The starting design was an antibody Fv, modelled against a site of strands, loops and a short helix on a malectin domain-containing carbohydrate-binding protein from Micromonospora. All structures and binding outcomes here were computed, not measured.

Target: MGLRRRQDACHEADIAGTQDDALFRTQRTGETFSYVFKNAPAGTYRIGLDFAEIEKVKAGKRAFDVLAGGKVLLYDHDVQAKVGALTADLNTVIVEHTGGDLKIELRREKGEGDPILNALKVQQDPRL

Starting design: VH: QVQLQESGPGLVAPSQSLSITCTVSGFSLTDYIVNWVRQPPGKGLEWLGMIFRDDMKVYNSALKSRLSISKDNSKSQVFLKMNSLHTDDTARYYCARVQSQRMAYWGQGTTLTVSS VL: DIVLTQSPASLSASVGETVTITCRASGNINGYLAWYQQKQGKSPQLLVYYASKLADGVPSRFSGSGSGTQYSLKINSLQPDDFGSYYCQHFTPMPLTFGGGTKLEIK

Modelled complex:
Amino acid sequence: MGLRRRQDACHEADIAGTQDDALFRTQRTGETFSYVFKNAPAGTYRIGLDFAEIEKVKAGKRAFDVLAGGKVLLYDHDVQAKVGALTADLNTVIVEHTGGDLKIELRREKGEGDPILNALKVQQDPRL
Amino acid sequence: QVQLQESGPGLVAPSQSLSITCTVSGFSLTDYIVNWVRQPPGKGLEWLGMIFRDDMKVYNSALKSRLSISKDNSKSQVFLKMNSLHTDDTARYYCARVQSQRMAYWGQGTTLTVSS
Amino acid sequence: DIVLTQSPASLSASVGETVTITCRASGNINGYLAWYQQKQGKSPQLLVYYASKLADGVPSRFSGSGSGTQYSLKINSLQPDDFGSYYCQHFTPMPLTFGGGTKLEIK
Repeated sequence: MGLRRRQDACHEADIAGTQDDALFRTQRTGETFSYVFKNAPAGTYRIGLDFAEIEKVKAGKRAFDVLAGGKVLLYDHDVQAKVGALTADLNTVIVEHTGGDLKIELRREKGEGDPILNALKVQQDPRL
Repeated sequence: QVQLQESGPGLVAPSQSLSITCTVSGFSLTDYIVNWVRQPPGKGLEWLGMIFRDDMKVYNSALKSRLSISKDNSKSQVFLKMNSLHTDDTARYYCARVQSQRMAYWGQGTTLTVSS
Repeated sequence: DIVLTQSPASLSASVGETVTITCRASGNINGYLAWYQQKQGKSPQLLVYYASKLADGVPSRFSGSGSGTQYSLKINSLQPDDFGSYYCQHFTPMPLTFGGGTKLEIK
């Protein structure tokens, strides 16, 4: 699970993972972008999504969706409205995957800003 | 001024189909997600599904085989269609606009009665 | 699917009282919870989103709180206009669900 903390200007975030995780340490932008995990086994996945609004965008001006394997994880999400600027917005979502490529997609819904992502963690849930 | 208004047939026989139109004004359907929600008499709210700005649709899984949501951006209309109606589908049907994970704007709702 | 359990299902209170309504989720919803007020015969009206953010025009006597699986709506100094039904709703994970509602009646 990723621990994410607010830093001055949010230049970096701590990223943690297990053997099945893909770790990303970027704030990526674009109207739509994605991460593809090729041939992921069927099972339960824990997806960590960390955001920080670092560009001083006002509430209502950046909203986006997050999808995993066609399933909507977040829709019309507005980080500034939820937690404010320069503050970590840490999320853990459980998704069931039927096997094959697992695509995590971010896409703009509304506003003047594109989706952001500061850290992504994908971990197959070890359900004991 | 943001407005949504539902219109529908009012009374429908069982096994027939429902078509409800949500007419919107004050915003573009290319910019906002719209939800459909219903409320049986004296009961709580039930989410039916949503349509995204790019026409992606997500449905309540228990009703998915009977539901279809579509829209016409140029006419500012969102459509809810439901087949194989049961008396249990009797409810007030609402459309609502999504913004930043909230539904601040709802239509007045339109009542559907399914009666044999 | 996430099940939202509201408590109490109904309550009676007097004008000027303070009440708290709770919403428990069957799994973590990451603060993606809204509260709605519905007066009889009317559409739902948004009160709170993202668990604690007041919607535009909602009096500050309303407040939302909570995280993880436990959420609440507090109404200070009840006014006559506050009586009606209250629903919580989560936005993630899909499908979107509502709580069973809480009916707030004048004592």

Numbering runs sequentially along each chain, and binder residues are marked VH or VL. Side chains from both binder chains gathered around target Y75. To one side, CDR-H2 formed salt bridges with target R107 and E109; to the other, CDR-L1 and CDR-L2 met target H77, K82 and N91.

## Variant 1: VL Y50Q

VL Y50Q greatly underperformed the starting design in silico. This CDR-L2 tyrosine had lain against target H77, A81 and K82, hydrogen-bonding to H77 and the D78 backbone. The variant could not be placed reliably, perhaps because glutamine lacks the ring's broad surface.

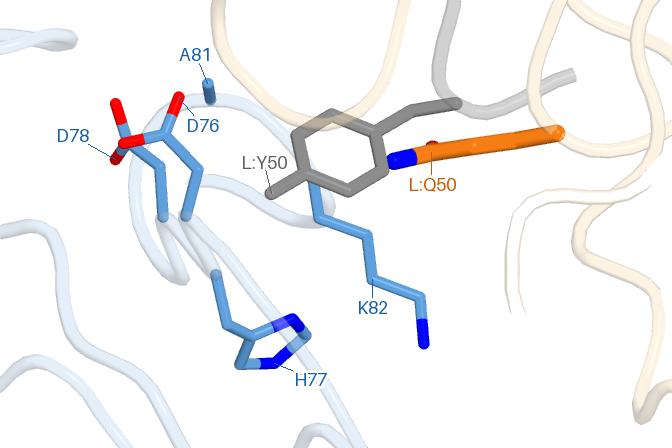
VL Y50Q near target H77, D78, A81 and K82, with the old side chain gray, the new one orange and target residues blue. Throughout, dashed lines are the polar contacts of just the one model drawn; the text goes by what most predictions agree on, which may be fewer bonds.

## Variant 2: VH Q101K

With VH Q101K, predicted binding was much weaker. The CDR-H3 glutamine had rested against target Y75 and hydrogen-bonded to its backbone, whereas the lysine variant had no dependable binding mode. A charge may be hard to accommodate so centrally.

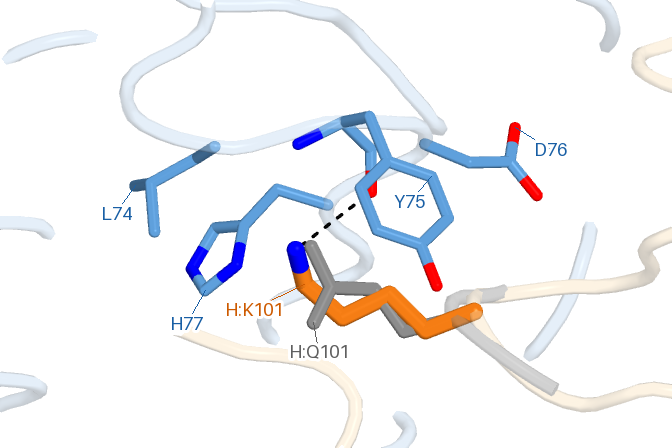
VH Q101K near target L74, Y75, D76 and H77.

## Variant 3: VH Y32W, VH I33R, VL M94V

Together, VH Y32W, VH I33R and VL M94V left predicted binding essentially unchanged. VH R33 kept the contact with target Y75 and formed salt bridges to D65 and E109. However, VH W32 lost the tyrosine's hydrogen bond to target K110, and the shorter VL V94 no longer reached target V72. Gains and losses may have cancelled.

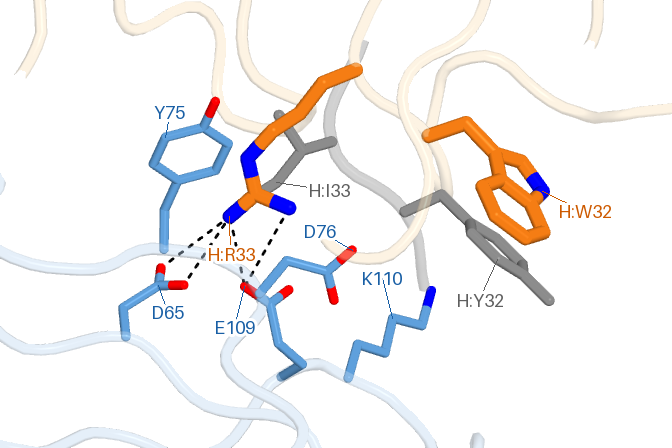
VH I33R and Y32W near target D65, Y75, E109 and K110.

## Variant 4: VL F91Y

VL F91Y outperformed the starting design in silico and became the running best. Either ring sat against target Y75 from CDR-L3, and the added hydroxyl found no target partner. The benefit may have been indirect: VH Q101 gained hydrogen bonds to target Y75 and H77, although VL Y50 and T92 lost theirs to the target backbone.

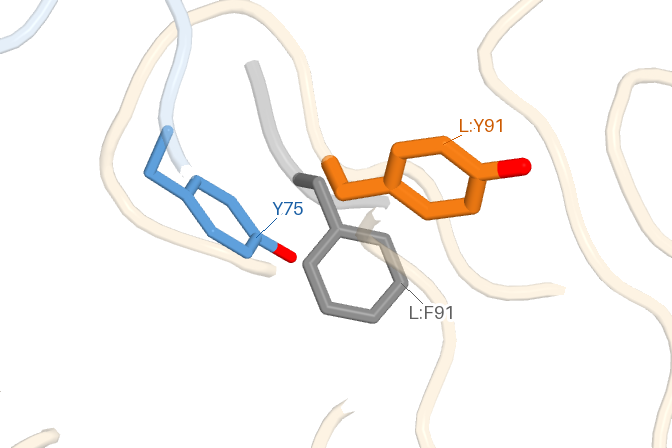
VL F91Y beside target Y75.

## Variant 5: VL Y32N

VL Y32N performed about as well as the running best in silico and was not kept. Asparagine in CDR-L1 gave up the ring's packing and its hydrogen bond to target H77, but preserved those to K82 and N91. These polar contacts apparently sufficed.

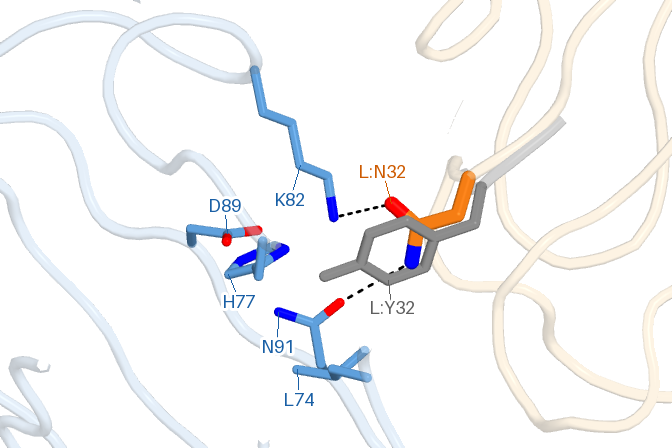
VL Y32N near target L74, H77, K82 and N91.

## Variant 6: VH D31E

Predicted binding was little changed by VH D31E. Both acids only grazed target K110 from CDR-H1, so the extra length brought no salt bridge.

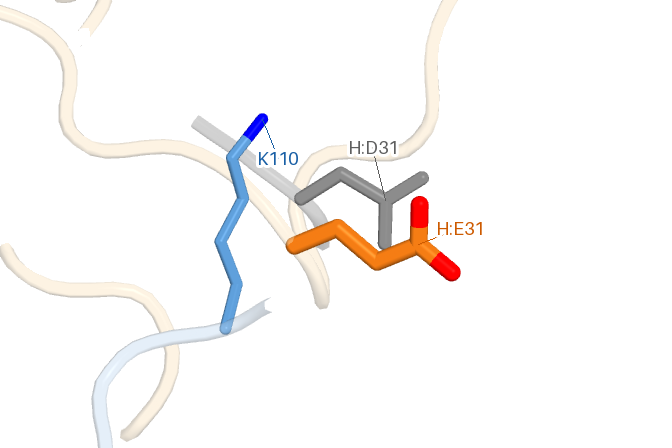
VH D31E near target K110.

## Variant 7: VH Y32W, I33L, R53F

Combining VH Y32W, I33L and R53F sharply reduced predicted binding. VH F53 lay against target E109 and K110 but could not replace the arginine's salt bridge to E109. VH L33 only brushed target Y75 and D76, where isoleucine had made firm contact, while VH position 32 remained disengaged. The lost charge pair is a plausible cause, but was not isolated.

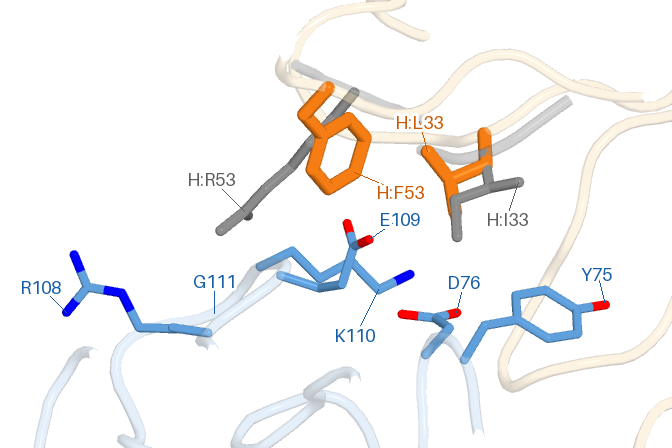
VH R53F and I33L near target Y75, D76, E109 and K110.

## Variant 8: VL Y49R

Predicted binding was weaker with VL Y49R. This framework tyrosine had scarcely reached target A81, and arginine added a hydrogen bond to that residue's backbone. The contacts do not explain the decline.

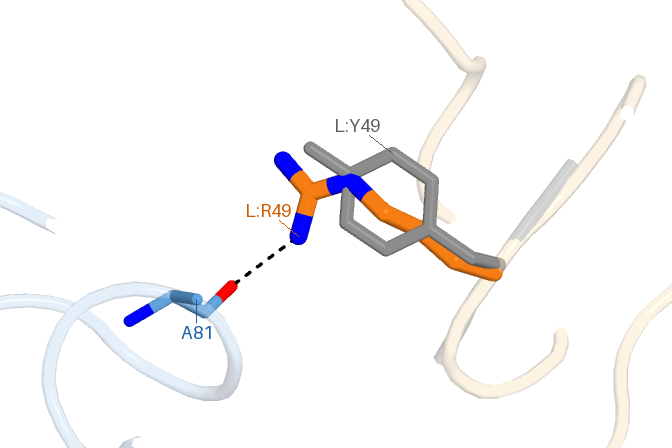
VL Y49R beside target A81.

## Variant 9: VH I33F, VH R53K, VL L96R

The variant carrying VH I33F, VH R53K and VL L96R underperformed the running best in silico. VH F33 added contact with target E109, while VH K53 left E109 to pair with E112. VL R96 replaced leucine's hydrophobic contact with target Y75 by a hydrogen bond, and VH V98 lost touch with Y75 and D76. A loosened pocket around that tyrosine may be responsible, though no single edit can be blamed.

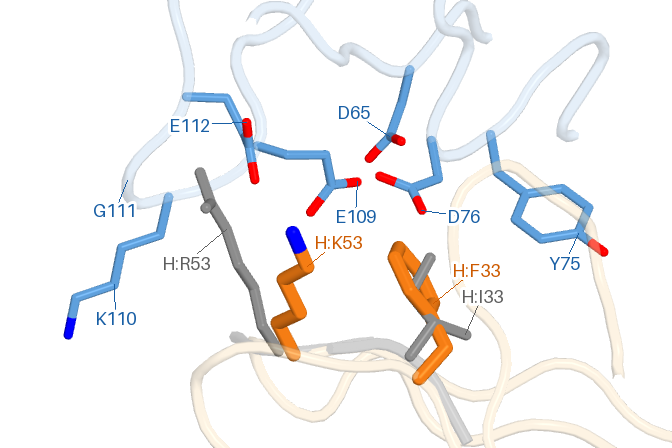
VH R53K and I33F near target Y75, D76, E109 and E112.

## Variant 10: VL Y50I

VL Y50I reduced predicted binding. Tyrosine had covered both A81 and K82 of the target helix; isoleucine reached only K82. Since glutamine also fared poorly here, the position seems to need the ring's breadth, beyond polarity or hydrophobicity alone.

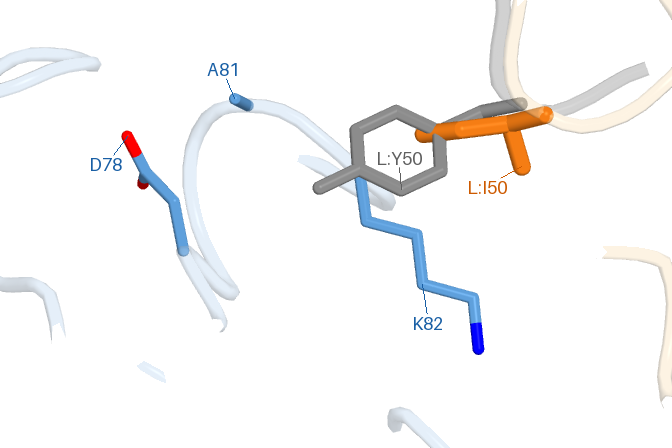
VL Y50I near target D78, A81 and K82.

## Variant 11: VH D31Y, VL T92I, VL P93G

Predicted binding improved with VH D31Y, VL T92I and VL P93G, and all were carried into the running best. VL I92 extended threonine's contact with target L74 to V93, a good match for these hydrophobic strand residues. VL G93 formed a backbone-to-backbone hydrogen bond with target L73, possibly aided by removing proline's rigid ring. VH Y31 remained marginal to target K110. The contacts point to CDR-L3, but the edits were not tested separately.

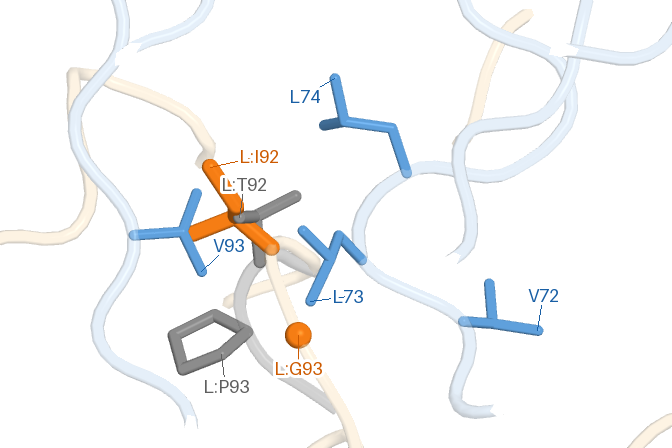
VL T92I and P93G near target L73, L74 and V93.

## Variant 12: VH I33Y

VH I33Y made no appreciable difference to predicted binding, so isoleucine stayed. Tyrosine kept the contact with target Y75, reached D76 and hydrogen-bonded to D65, while VH V98 lost contact with target D76. There was apparently room for a ring, but no net benefit.

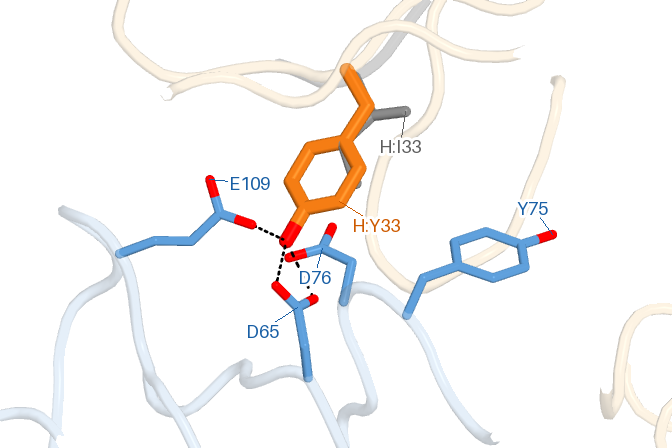
VH I33Y near target D65, Y75 and D76.

## Variant 13: VL Y32N

On the updated background, VL Y32N gave stronger predicted binding and joined the running best. Asparagine again shed the ring's packing while keeping hydrogen bonds to target K82 and N91, and nearby VL N30 gained one to the target L90 backbone. This time the tyrosine had no hydrogen bond to target H77 to lose, which, along with the altered CDR-L3, may explain why a previously neutral edit helped.

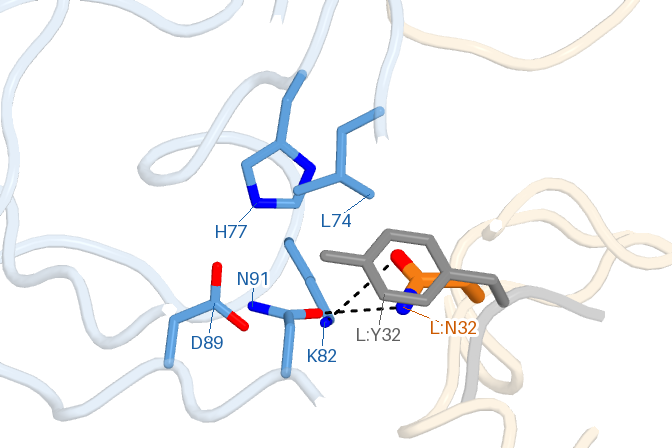
VL Y32N near target L74, H77, K82 and N91.

## Variant 14: VH Y31D, VH Q101N, VL N32R

With VH Y31D, VH Q101N and VL N32R, predicted binding was far weaker. The shorter VH N101 lost glutamine's hold on target Y75 and H77, bonding instead through its backbone to D76. VL R32 hydrogen-bonded to target H77 and N91 but brought positive charge close to K82. Either change could have been costly, while VH position 31 stayed peripheral.

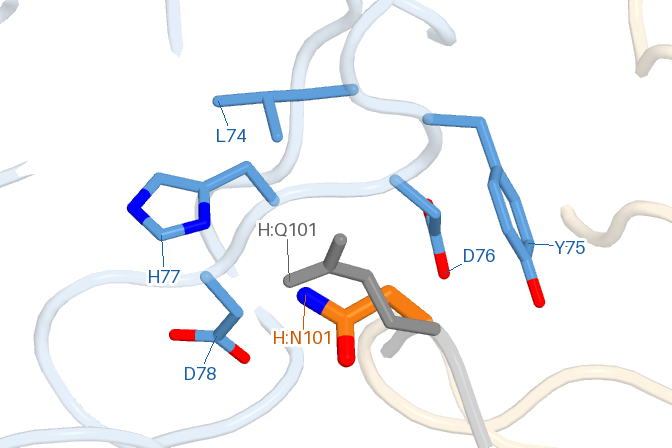
VH Q101N near target Y75, D76 and H77.

## Variant 15: VL G93R

VL G93R underperformed the running best in silico by a wide margin. Glycine's backbone hydrogen bond to target L73 vanished, and arginine found no lasting contact. Across the interface, VH R53 also lost its salt bridge to target D76. Glycine probably permits a close approach to the strand that larger residues hinder.

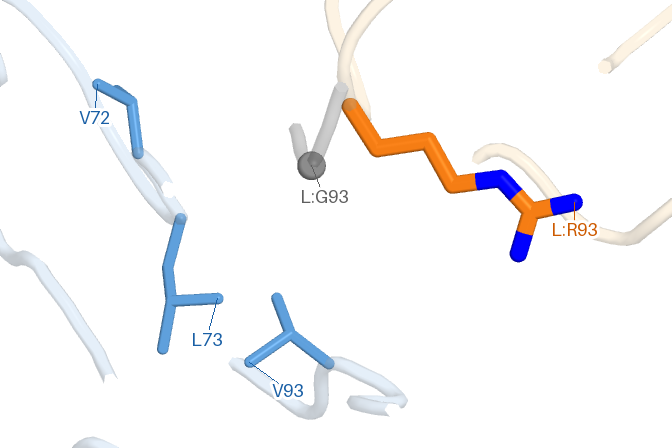
VL G93R near target V72, L73 and V93.

## What the target wants

The overall best was variant 13, carrying VH D31Y and VL Y32N, F91Y, T92I and P93G. Its interface was confidently modelled, and its predicted binding was much stronger than at the start.

Final design: VH: QVQLQESGPGLVAPSQSLSITCTVSGFSLTYYIVNWVRQPPGKGLEWLGMIFRDDMKVYNSALKSRLSISKDNSKSQVFLKMNSLHTDDTARYYCARVQSQRMAYWGQGTTLTVSS VL: DIVLTQSPASLSASVGETVTITCRASGNINGNLAWYQQKQGKSPQLLVYYASKLADGVPSRFSGSGSGTQYSLKINSLQPDDFGSYYCQHYIGMPLTFGGGTKLEIK

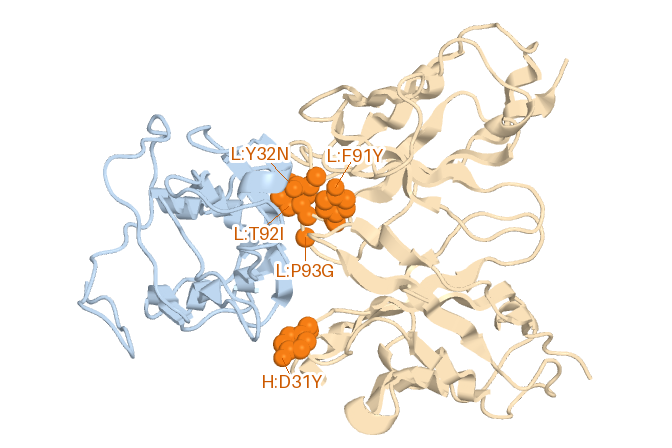
The whole final complex, with the target pale blue, the binder pale orange and side chains that differ from the start as orange spheres.

The predictions favor a largely hydrophobic pocket around target Y75, built from VH I33, M50, F52 and V98 and VL Y91, M94 and L96, with VH Q101 hydrogen-bonding to target Y75 and H77. Along the target strands, they favor a hydrophobic side chain at VL 92 and glycine at VL 93. Near target K82, they favor tyrosine at VL 50 and a small neutral amide at VL 32. In CDR-H2, the best model paired VH R53 with target D76 and E109, and VH D54 with target R107.

The predictions argue against removing the VL Y50 ring, lysine at VH 101 and arginine at VL 49 or 93. Replacing VH R53, shortening VH Q101 and arginine at VL 32 or 96 also look unfavorable, though these appeared only alongside other edits.